A binder to this site on a DUF7793 domain-containing protein from Flavobacteriaceae has to satisfy two kinds of chemistry at once. A helix presents lysine and aspartate right beside isoleucine and tyrosine, while the neighboring loops offer exposed backbone and more charge. The problem is to cover the greasy surfaces without depriving the polar groups of partners.

Target sequence: MTSEKDIIQFDRAKLWTENGILFCQIRNTNVNLNLEIETLDNYINAVVKLCNGKPMPFLIDLRSSQGTILNPAAKLLAGNNDLKKLRLSEAFIINSIKMKLLINSYKRIFEPVTPFQIFDNLKDGLEYCIKIKNDYYDGER

Starting nanobody: QVQLVESGGGLVQAEGSLRLSCLVSGDISNIISMGWYRQAPGKQREFVARIFYGRPPKYADSVRGRFTISKDNSKKTLYLQMGSLQPEDTAVYYCRLLMHEYYWGQGTQVTVSS

Predicted structure:
Amino acid sequence: MTSEKDIIQFDRAKLWTENGILFCQIRNTNVNLNLEIETLDNYINAVVKLCNGKPMPFLIDLRSSQGTILNPAAKLLAGNNDLKKLRLSEAFIINSIKMKLLINSYKRIFEPVTPFQIFDNLKDGLEYCIKIKNDYYDGER
Amino acid sequence: QVQLVESGGGLVQAEGSLRLSCLVSGDISNIISMGWYRQAPGKQREFVARIFYGRPPKYADSVRGRFTISKDNSKKTLYLQMGSLQPEDTAVYYCRLLMHEYYWGQGTQVTVSS
Repeated sequence: MTSEKDIIQFDRAKLWTENGILFCQIRNTNVNLNLEIETLDNYINAVVKLCNGKPMPFLIDLRSSQGTILNPAAKLLAGNNDLKKLRLSEAFIINSIKMKLLINSYKRIFEPVTPFQIFDNLKDGLEYCIKIKNDYYDGER
Repeated sequence: QVQLVESGGGLVQAEGSLRLSCLVSGDISNIISMGWYRQAPGKQREFVARIFYGRPPKYADSVRGRFTISKDNSKKTLYLQMGSLQPEDTAVYYCRLLMHEYYWGQGTQVTVSS
């Protein structure tokens, strides 16, 4: 069985696992549409199902996202106990300064614990995730 | 640049104890993990212990219960407390840091005599 088949598709997001990395692609093209708690809960449930108890680096592709995150949603994302167990690291893939500032604000104010880095391309973000996956699981039998 | 300097190695009798230190200096940011590896003569370098950021320490099966890894962020120092040492623990011990890349110290020799 190949693990590349585990995909969960939403209207504005696609989540899947591949080779021990959790991918999340957000496609919100409306600058006035903010991430709501109900939508975030659905995404969190998808992450929990896809990871199936195995901590993973997260690759979060925000190149097609233009919204923001309100404080209640940011607190849920940061404070969710299942995500805390599963989220080894975060690679954010972006193409705008606005998104860079949003991510840095979110990380500083709400979620400073999970190691992260911001990239302008998929390749570098993936290399970051692979390195962390290999480091974390080094010495497993 | 990042520099790792190990100390605390030496010769010790079986069942003895040693504490290794690794002083980290330079441009340190966004540390992912800090750990210890060892290489015995004629063998490949092997994992000993690691602290991944935000997670409990992890140990190789061969050292679990005998070795304790810890860190002091104020002194920028990683430690390995080694107890109940056996001749099989004889090796060069290396400190390793992961940030954007892996960084290694030059190693410190630990020799356990029977």

All structures and binding outcomes here were predicted by computer, and none was measured. Residues are numbered sequentially along each chain, without an antibody numbering scheme. Each variant was made from the template, meaning the best design up to that point.

In the starting model, the nanobody's Ser33, Arg50 and Arg96 surrounded target Asp135 with hydrogen bonds and salt bridges. CDR2 covered the hydrophobic patch next to it, and CDR3 gathered around target Lys131.

Arg55Tyr, in CDR2, was strongly disfavored by the calculation. The arginine had hydrogen-bonded to the backbone of target Lys84, Lys85 and Arg87 while lying against target Leu88 and Tyr136. A rigid ring may fit there less easily than a flexible chain, but the variant could not be placed reliably on the target, so its contacts offered no explanation.

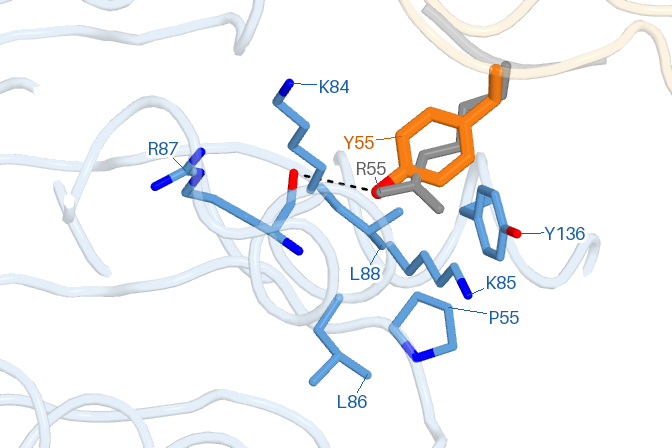
Arg55Tyr near target Lys84, Lys85, Leu88 and Tyr136, with the old side chain in gray, the new one in orange and target residues in blue. Each close-up shows one of several predicted models, with close polar atoms joined by dashes; the discussion ignores those that don't recur across predictions.

Arg55Gly left predicted binding about the same, and the template was kept. Glycine made no lasting contact, and the nanobody shifted: its Tyr37 and Arg50 lost hydrogen bonds, while its Asn30 reached target Pro115 and Phe116. The new contacts may have made up for the old ones.

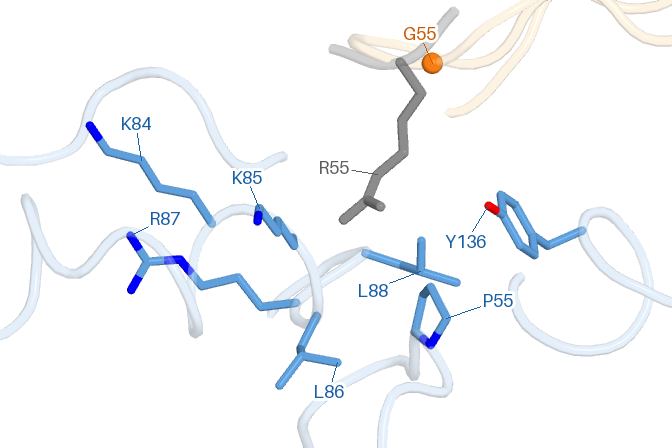
Arg55Gly, shown with target Lys84, Lys85, Arg87, Leu88 and Tyr136.

With Tyr53His, also in CDR2, predicted affinity increased sharply, and this variant became the template. Tyrosine had simply rested against target Val113 and Pro115. Histidine kept the proline contact and added a hydrogen bond to the Val113 backbone. A loop often leaves backbone groups unpaired, and the smaller ring probably brought a nitrogen within reach of one while still offering a flat face to the proline.

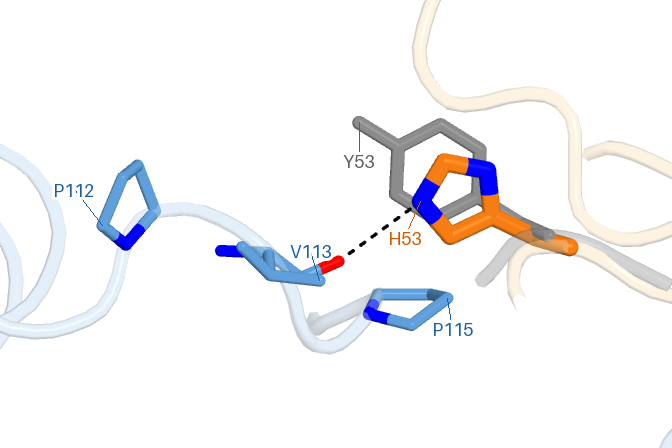
Tyr53His beside target Pro112, Val113 and Pro115.

Ser33Gly, in CDR1, made predicted binding much weaker. The serine's hydrogen bond to target Asp135 disappeared with nothing in its place, and the nanobody's Tyr37 lost its packing against target Asp138. A carboxylate covered by a binder needs donors to replace water, which may be why so small a side chain mattered so much.

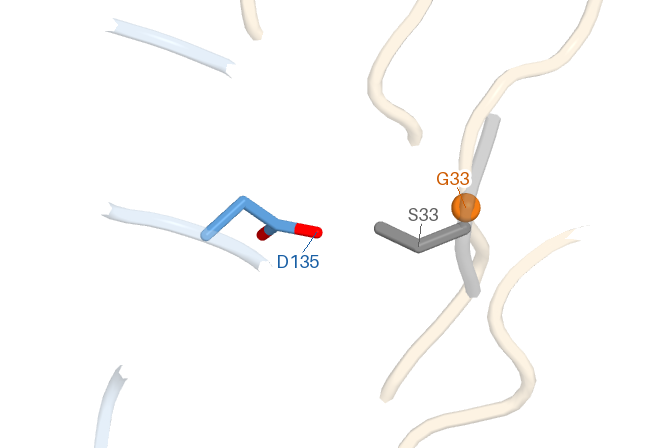
Ser33Gly and target Asp135.

In CDR3, Leu98Pro underperformed badly in silico. Leucine had stretched across target Lys131, Ile132 and Asp135, whereas proline reached only the aspartate. The nanobody's Met99 picked up contacts with target Tyr128 and Lys131, but its Arg96 lost the salt bridge to Asp135. Proline restricts the backbone, so it may have distorted the loop as well as covering less of the helix.

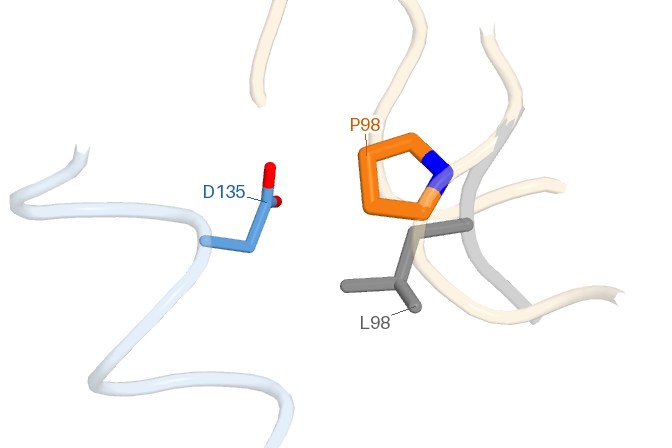
Leu98Pro at target Asp135, with the old binder laid onto the new pose.

The predicted effect of Leu98Gln was strongly negative. Glutamine touched target Asp135 and hydrogen-bonded to it, but gave up leucine's contacts with target Lys131 and Ile132. The nanobody's Ser33 also lost its own bond to Asp135. The amide seems to have sacrificed nonpolar packing to serve an aspartate that already had partners.

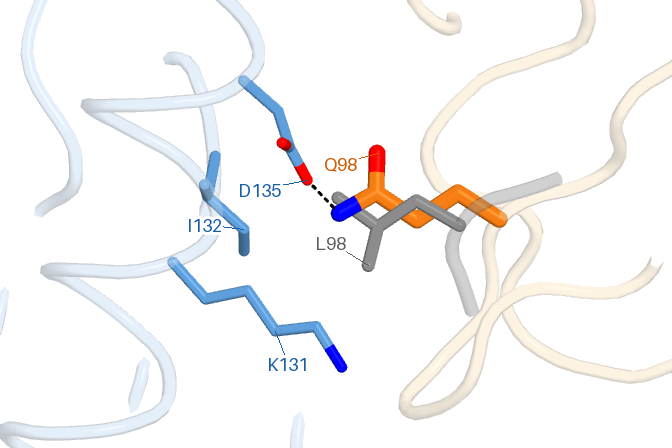
Leu98Gln facing target Lys131, Ile132 and Asp135.

Arg55Pro made little difference to predicted affinity and was not carried forward. Arginine's hydrogen bonds to the backbone of target Lys84 and Lys85 gave way to packing against target Pro55 and Leu88, with the Tyr136 contact retained. As with glycine, the nanobody's Asn30 gained contacts while its Tyr37 lost them, suggesting that a compact residue permits another, comparable fit.

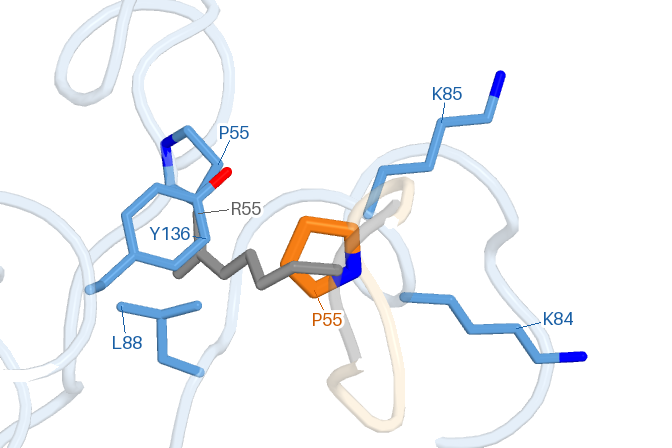
Arg55Pro among target Pro55, Lys84, Lys85, Leu88 and Tyr136, with the old binder laid onto the new pose.

Predicted affinity decreased with Arg55Ile. Isoleucine lay against target Leu88 and Tyr136 but had no donors to replace arginine's backbone bonds, and the nanobody's Tyr37 let go of target Asp138. Losing those bonds may be harder to absorb when the replacement is bulky.

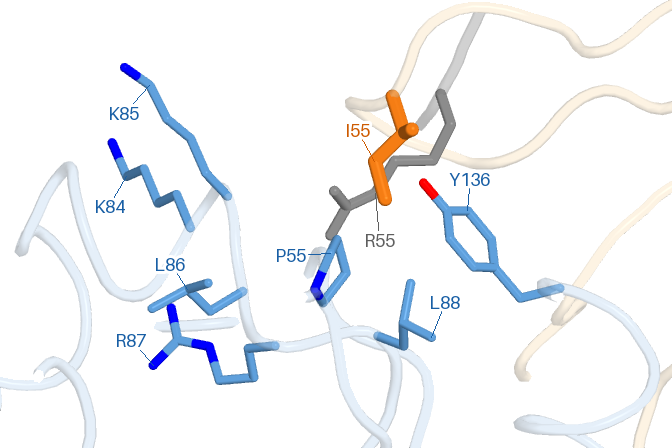
Arg55Ile near target Lys84, Lys85, Leu88 and Tyr136.

Leu98Ile was disfavored by the calculation. Of leucine's partners on the target helix, isoleucine kept Asp135 and lost Lys131 and Ile132. The two side chains are isomers of similar hydrophobicity, so shape was the likely cause: isoleucine branches closer to the backbone, while leucine carries its width at the tip.

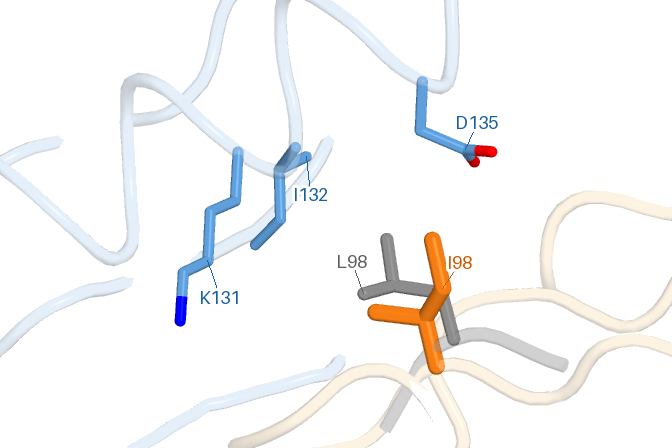
Leu98Ile beside target Lys131, Ile132 and Asp135.

Leu98Ser gave far weaker predicted binding. Serine exchanged leucine's packing for hydrogen bonds to target Lys131 and Asp135, while the nanobody's Tyr37 and Arg50 lost bonds elsewhere. A polar residue can look like the natural partner for charged neighbors, but lysine and aspartate also have hydrocarbon portions, and covering these along with target Ile132 was apparently worth more.

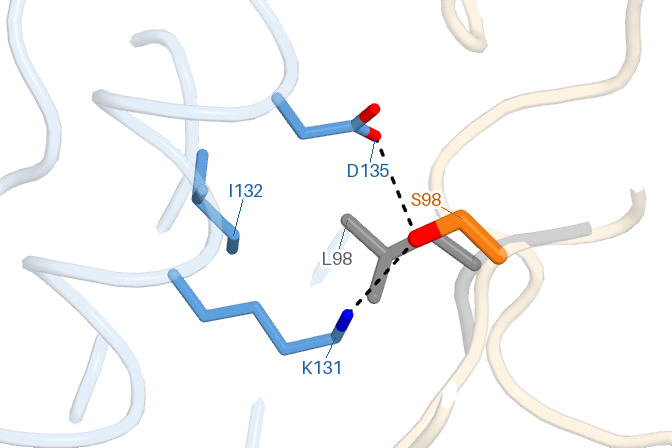
Leu98Ser, shown with target Lys131, Ile132 and Asp135.

Back in CDR2, Phe52Asn underperformed the template in silico. The phenyl ring had covered the hydrophobic patch formed by target Leu88, Ile132 and Tyr136. Asparagine held on to Tyr136 and hydrogen-bonded to target Asp135, which probably did not repay the loss of the aliphatic contacts.

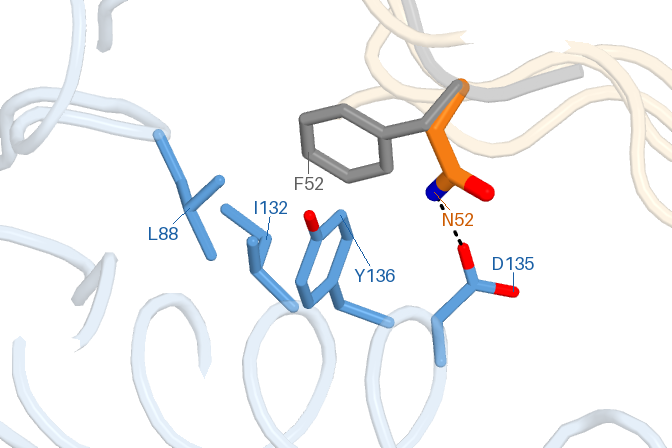
Phe52Asn among target Leu88, Ile132, Asp135 and Tyr136.

Phe52Ser had a negative predicted effect. Serine lost the ring's contacts with the patch and only grazed target Asp135, consistent with being too short and polar to fill the space. The nanobody's Asn30 again reached target Pro115 and Phe116, so those contacts alone did not guarantee a gain.

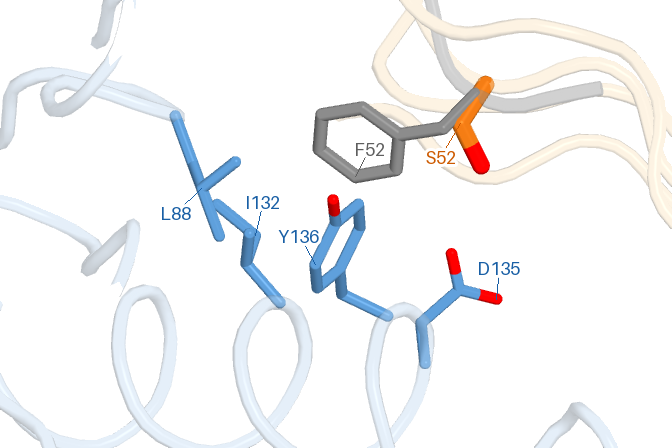
Phe52Ser facing target Leu88, Ile132, Asp135 and Tyr136.

Tyr102Ile, in CDR3, outperformed the template in silico and was carried forward alongside Tyr53His. Tyrosine had leaned on target Lys131 and hydrogen-bonded to its backbone, whereas isoleucine had no consistent partner in this model. The contacts did not explain the improvement.

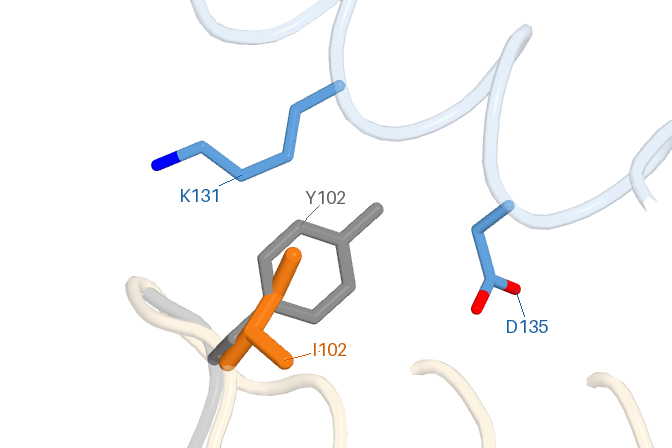
Tyr102Ile near target Lys131 and Asp135.

His100Arg, in the same loop, made predicted binding stronger and joined the template. Histidine had used its backbone to hydrogen-bond to target Lys131. Arginine instead lay against Gln117 and Phe119 on a target strand, and the nanobody's Asn30 engaged the adjacent target Phe116, although its Arg55 lost a bond to the backbone of target Arg87. Arginine's length and flat end probably helped extend the interface onto that strand.

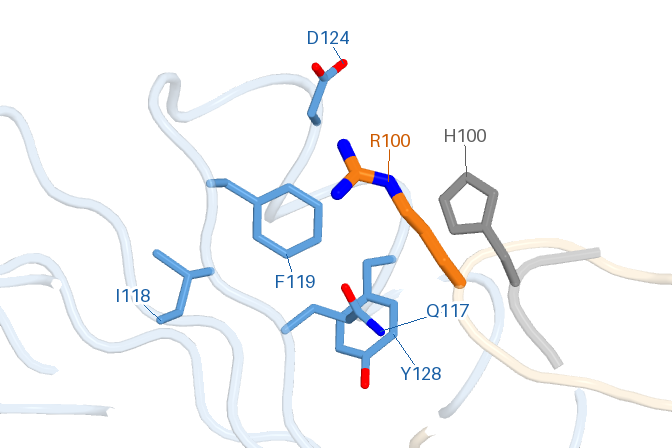
His100Arg with target Gln117, Phe119, Asp124 and Tyr128.

The calculation disfavored Arg55Phe. The ring made broad contact with target Pro55, Lys85, Leu88 and Tyr136, but arginine's backbone bonds were gone, and the nanobody's Asn30 came away from target Phe116. More hydrophobic contact at this position apparently did not offset those losses.

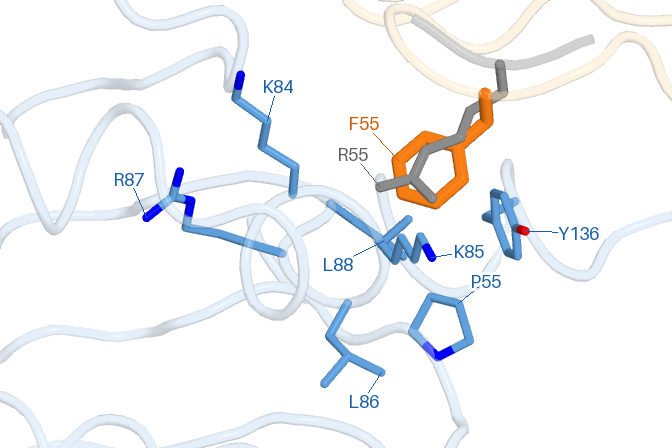
Arg55Phe among target Pro55, Lys85, Leu88 and Tyr136.

Leu98Gln, repeated on the updated template, again made predicted binding much weaker. Where leucine had fitted against target Lys131, Ile132 and Asp135, glutamine merely brushed the two charged residues. The nearby CDR3 mutations had apparently not relieved the need for leucine's packing.

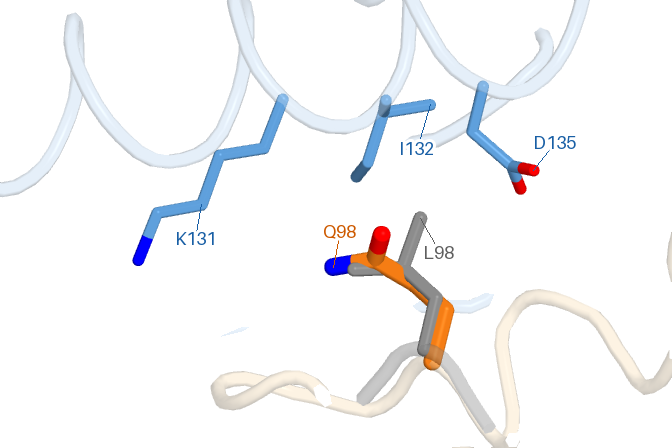
Leu98Gln beside target Lys131, Ile132 and Asp135.

Arg55Tyr, also tried again, decreased predicted affinity. This time the model showed tyrosine against target Leu88 and Tyr136, with a hydrogen bond to the backbone of target Lys85 but none to Lys84. A hydroxyl on a stiff ring seems to be only a partial substitute for arginine's spread of donors.

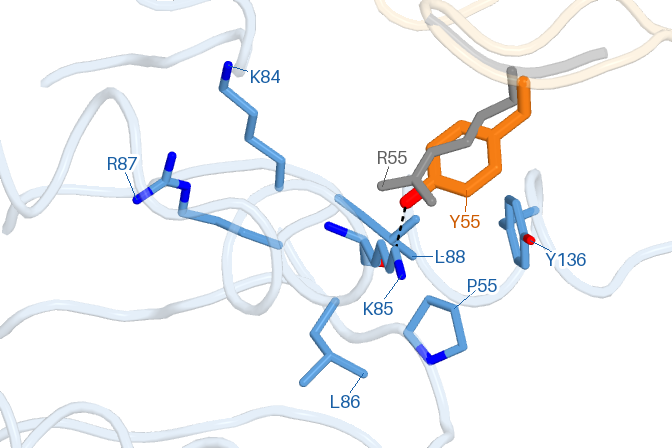
Arg55Tyr with target Lys84, Lys85, Leu88 and Tyr136.

The predicted effect of Phe52Tyr was negative. Tyrosine hydrogen-bonded to target Asp135 and to the backbone of Asp135 and Tyr136, but left target Leu88 and Ile132, and the nanobody's Arg50 lost its hold on Tyr136. The added hydroxyl may have drawn the ring off the hydrophobic patch and into competition with that arginine.

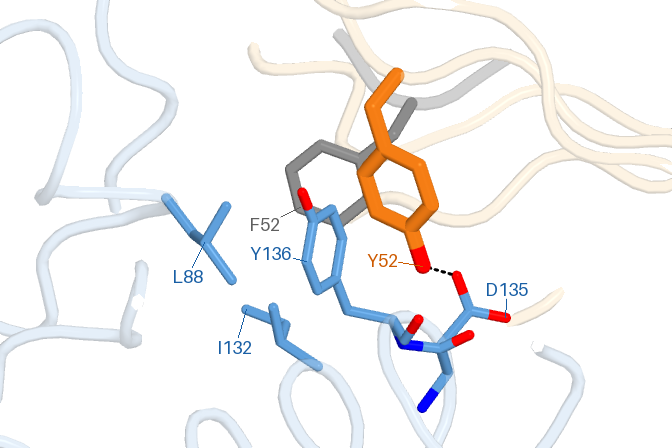
Phe52Tyr among target Leu88, Ile132, Asp135 and Tyr136.

The best design overall was Tyr53His + His100Arg + Tyr102Ile. It far outperformed the starting nanobody in silico, and its interface was modelled with confidence.

Final nanobody: QVQLVESGGGLVQAEGSLRLSCLVSGDISNIISMGWYRQAPGKQREFVARIFHGRPPKYADSVRGRFTISKDNSKKTLYLQMGSLQPEDTAVYYCRLLMREIYWGQGTQVTVSS

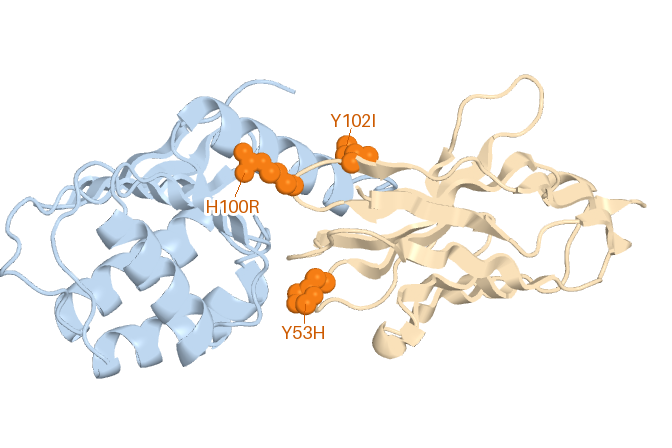
The final complex, with the target in pale blue, the nanobody in pale orange and the side chains of His53, Arg100 and Ile102 as orange spheres.

For this target, the predictions favor a closely fitted nonpolar core surrounded by polar partners. The nanobody's Phe52 and Leu98 form that core around target Ile132. Polar replacements were disfavored at both positions even when they made new hydrogen bonds, and position 98 called for leucine's shape, since isoleucine and proline also fell short. Beside the core, target Asp135 appears to need a donor such as the nanobody's Ser33. The salt bridges from the nanobody's Arg50 and Arg96 to that aspartate, from its Lys58 to target Glu140 and from its Glu101 to target Lys131 remained in the final model, though no mutation tested them.

Farther out, the calculation favors histidine at nanobody position 53, bonding to the target's loop backbone, and arginine at 100, reaching the target strand. It prefers isoleucine to tyrosine at 102 for reasons that remain unclear, although the isoleucine did touch target Lys131 in the final model. Position 55 can keep arginine or shrink to glycine or proline at little predicted cost. The changes to avoid are bulky hydrophobic or aromatic residues at 55, removing the hydroxyl at 33, and trading the core's packing for extra hydrogen bonds.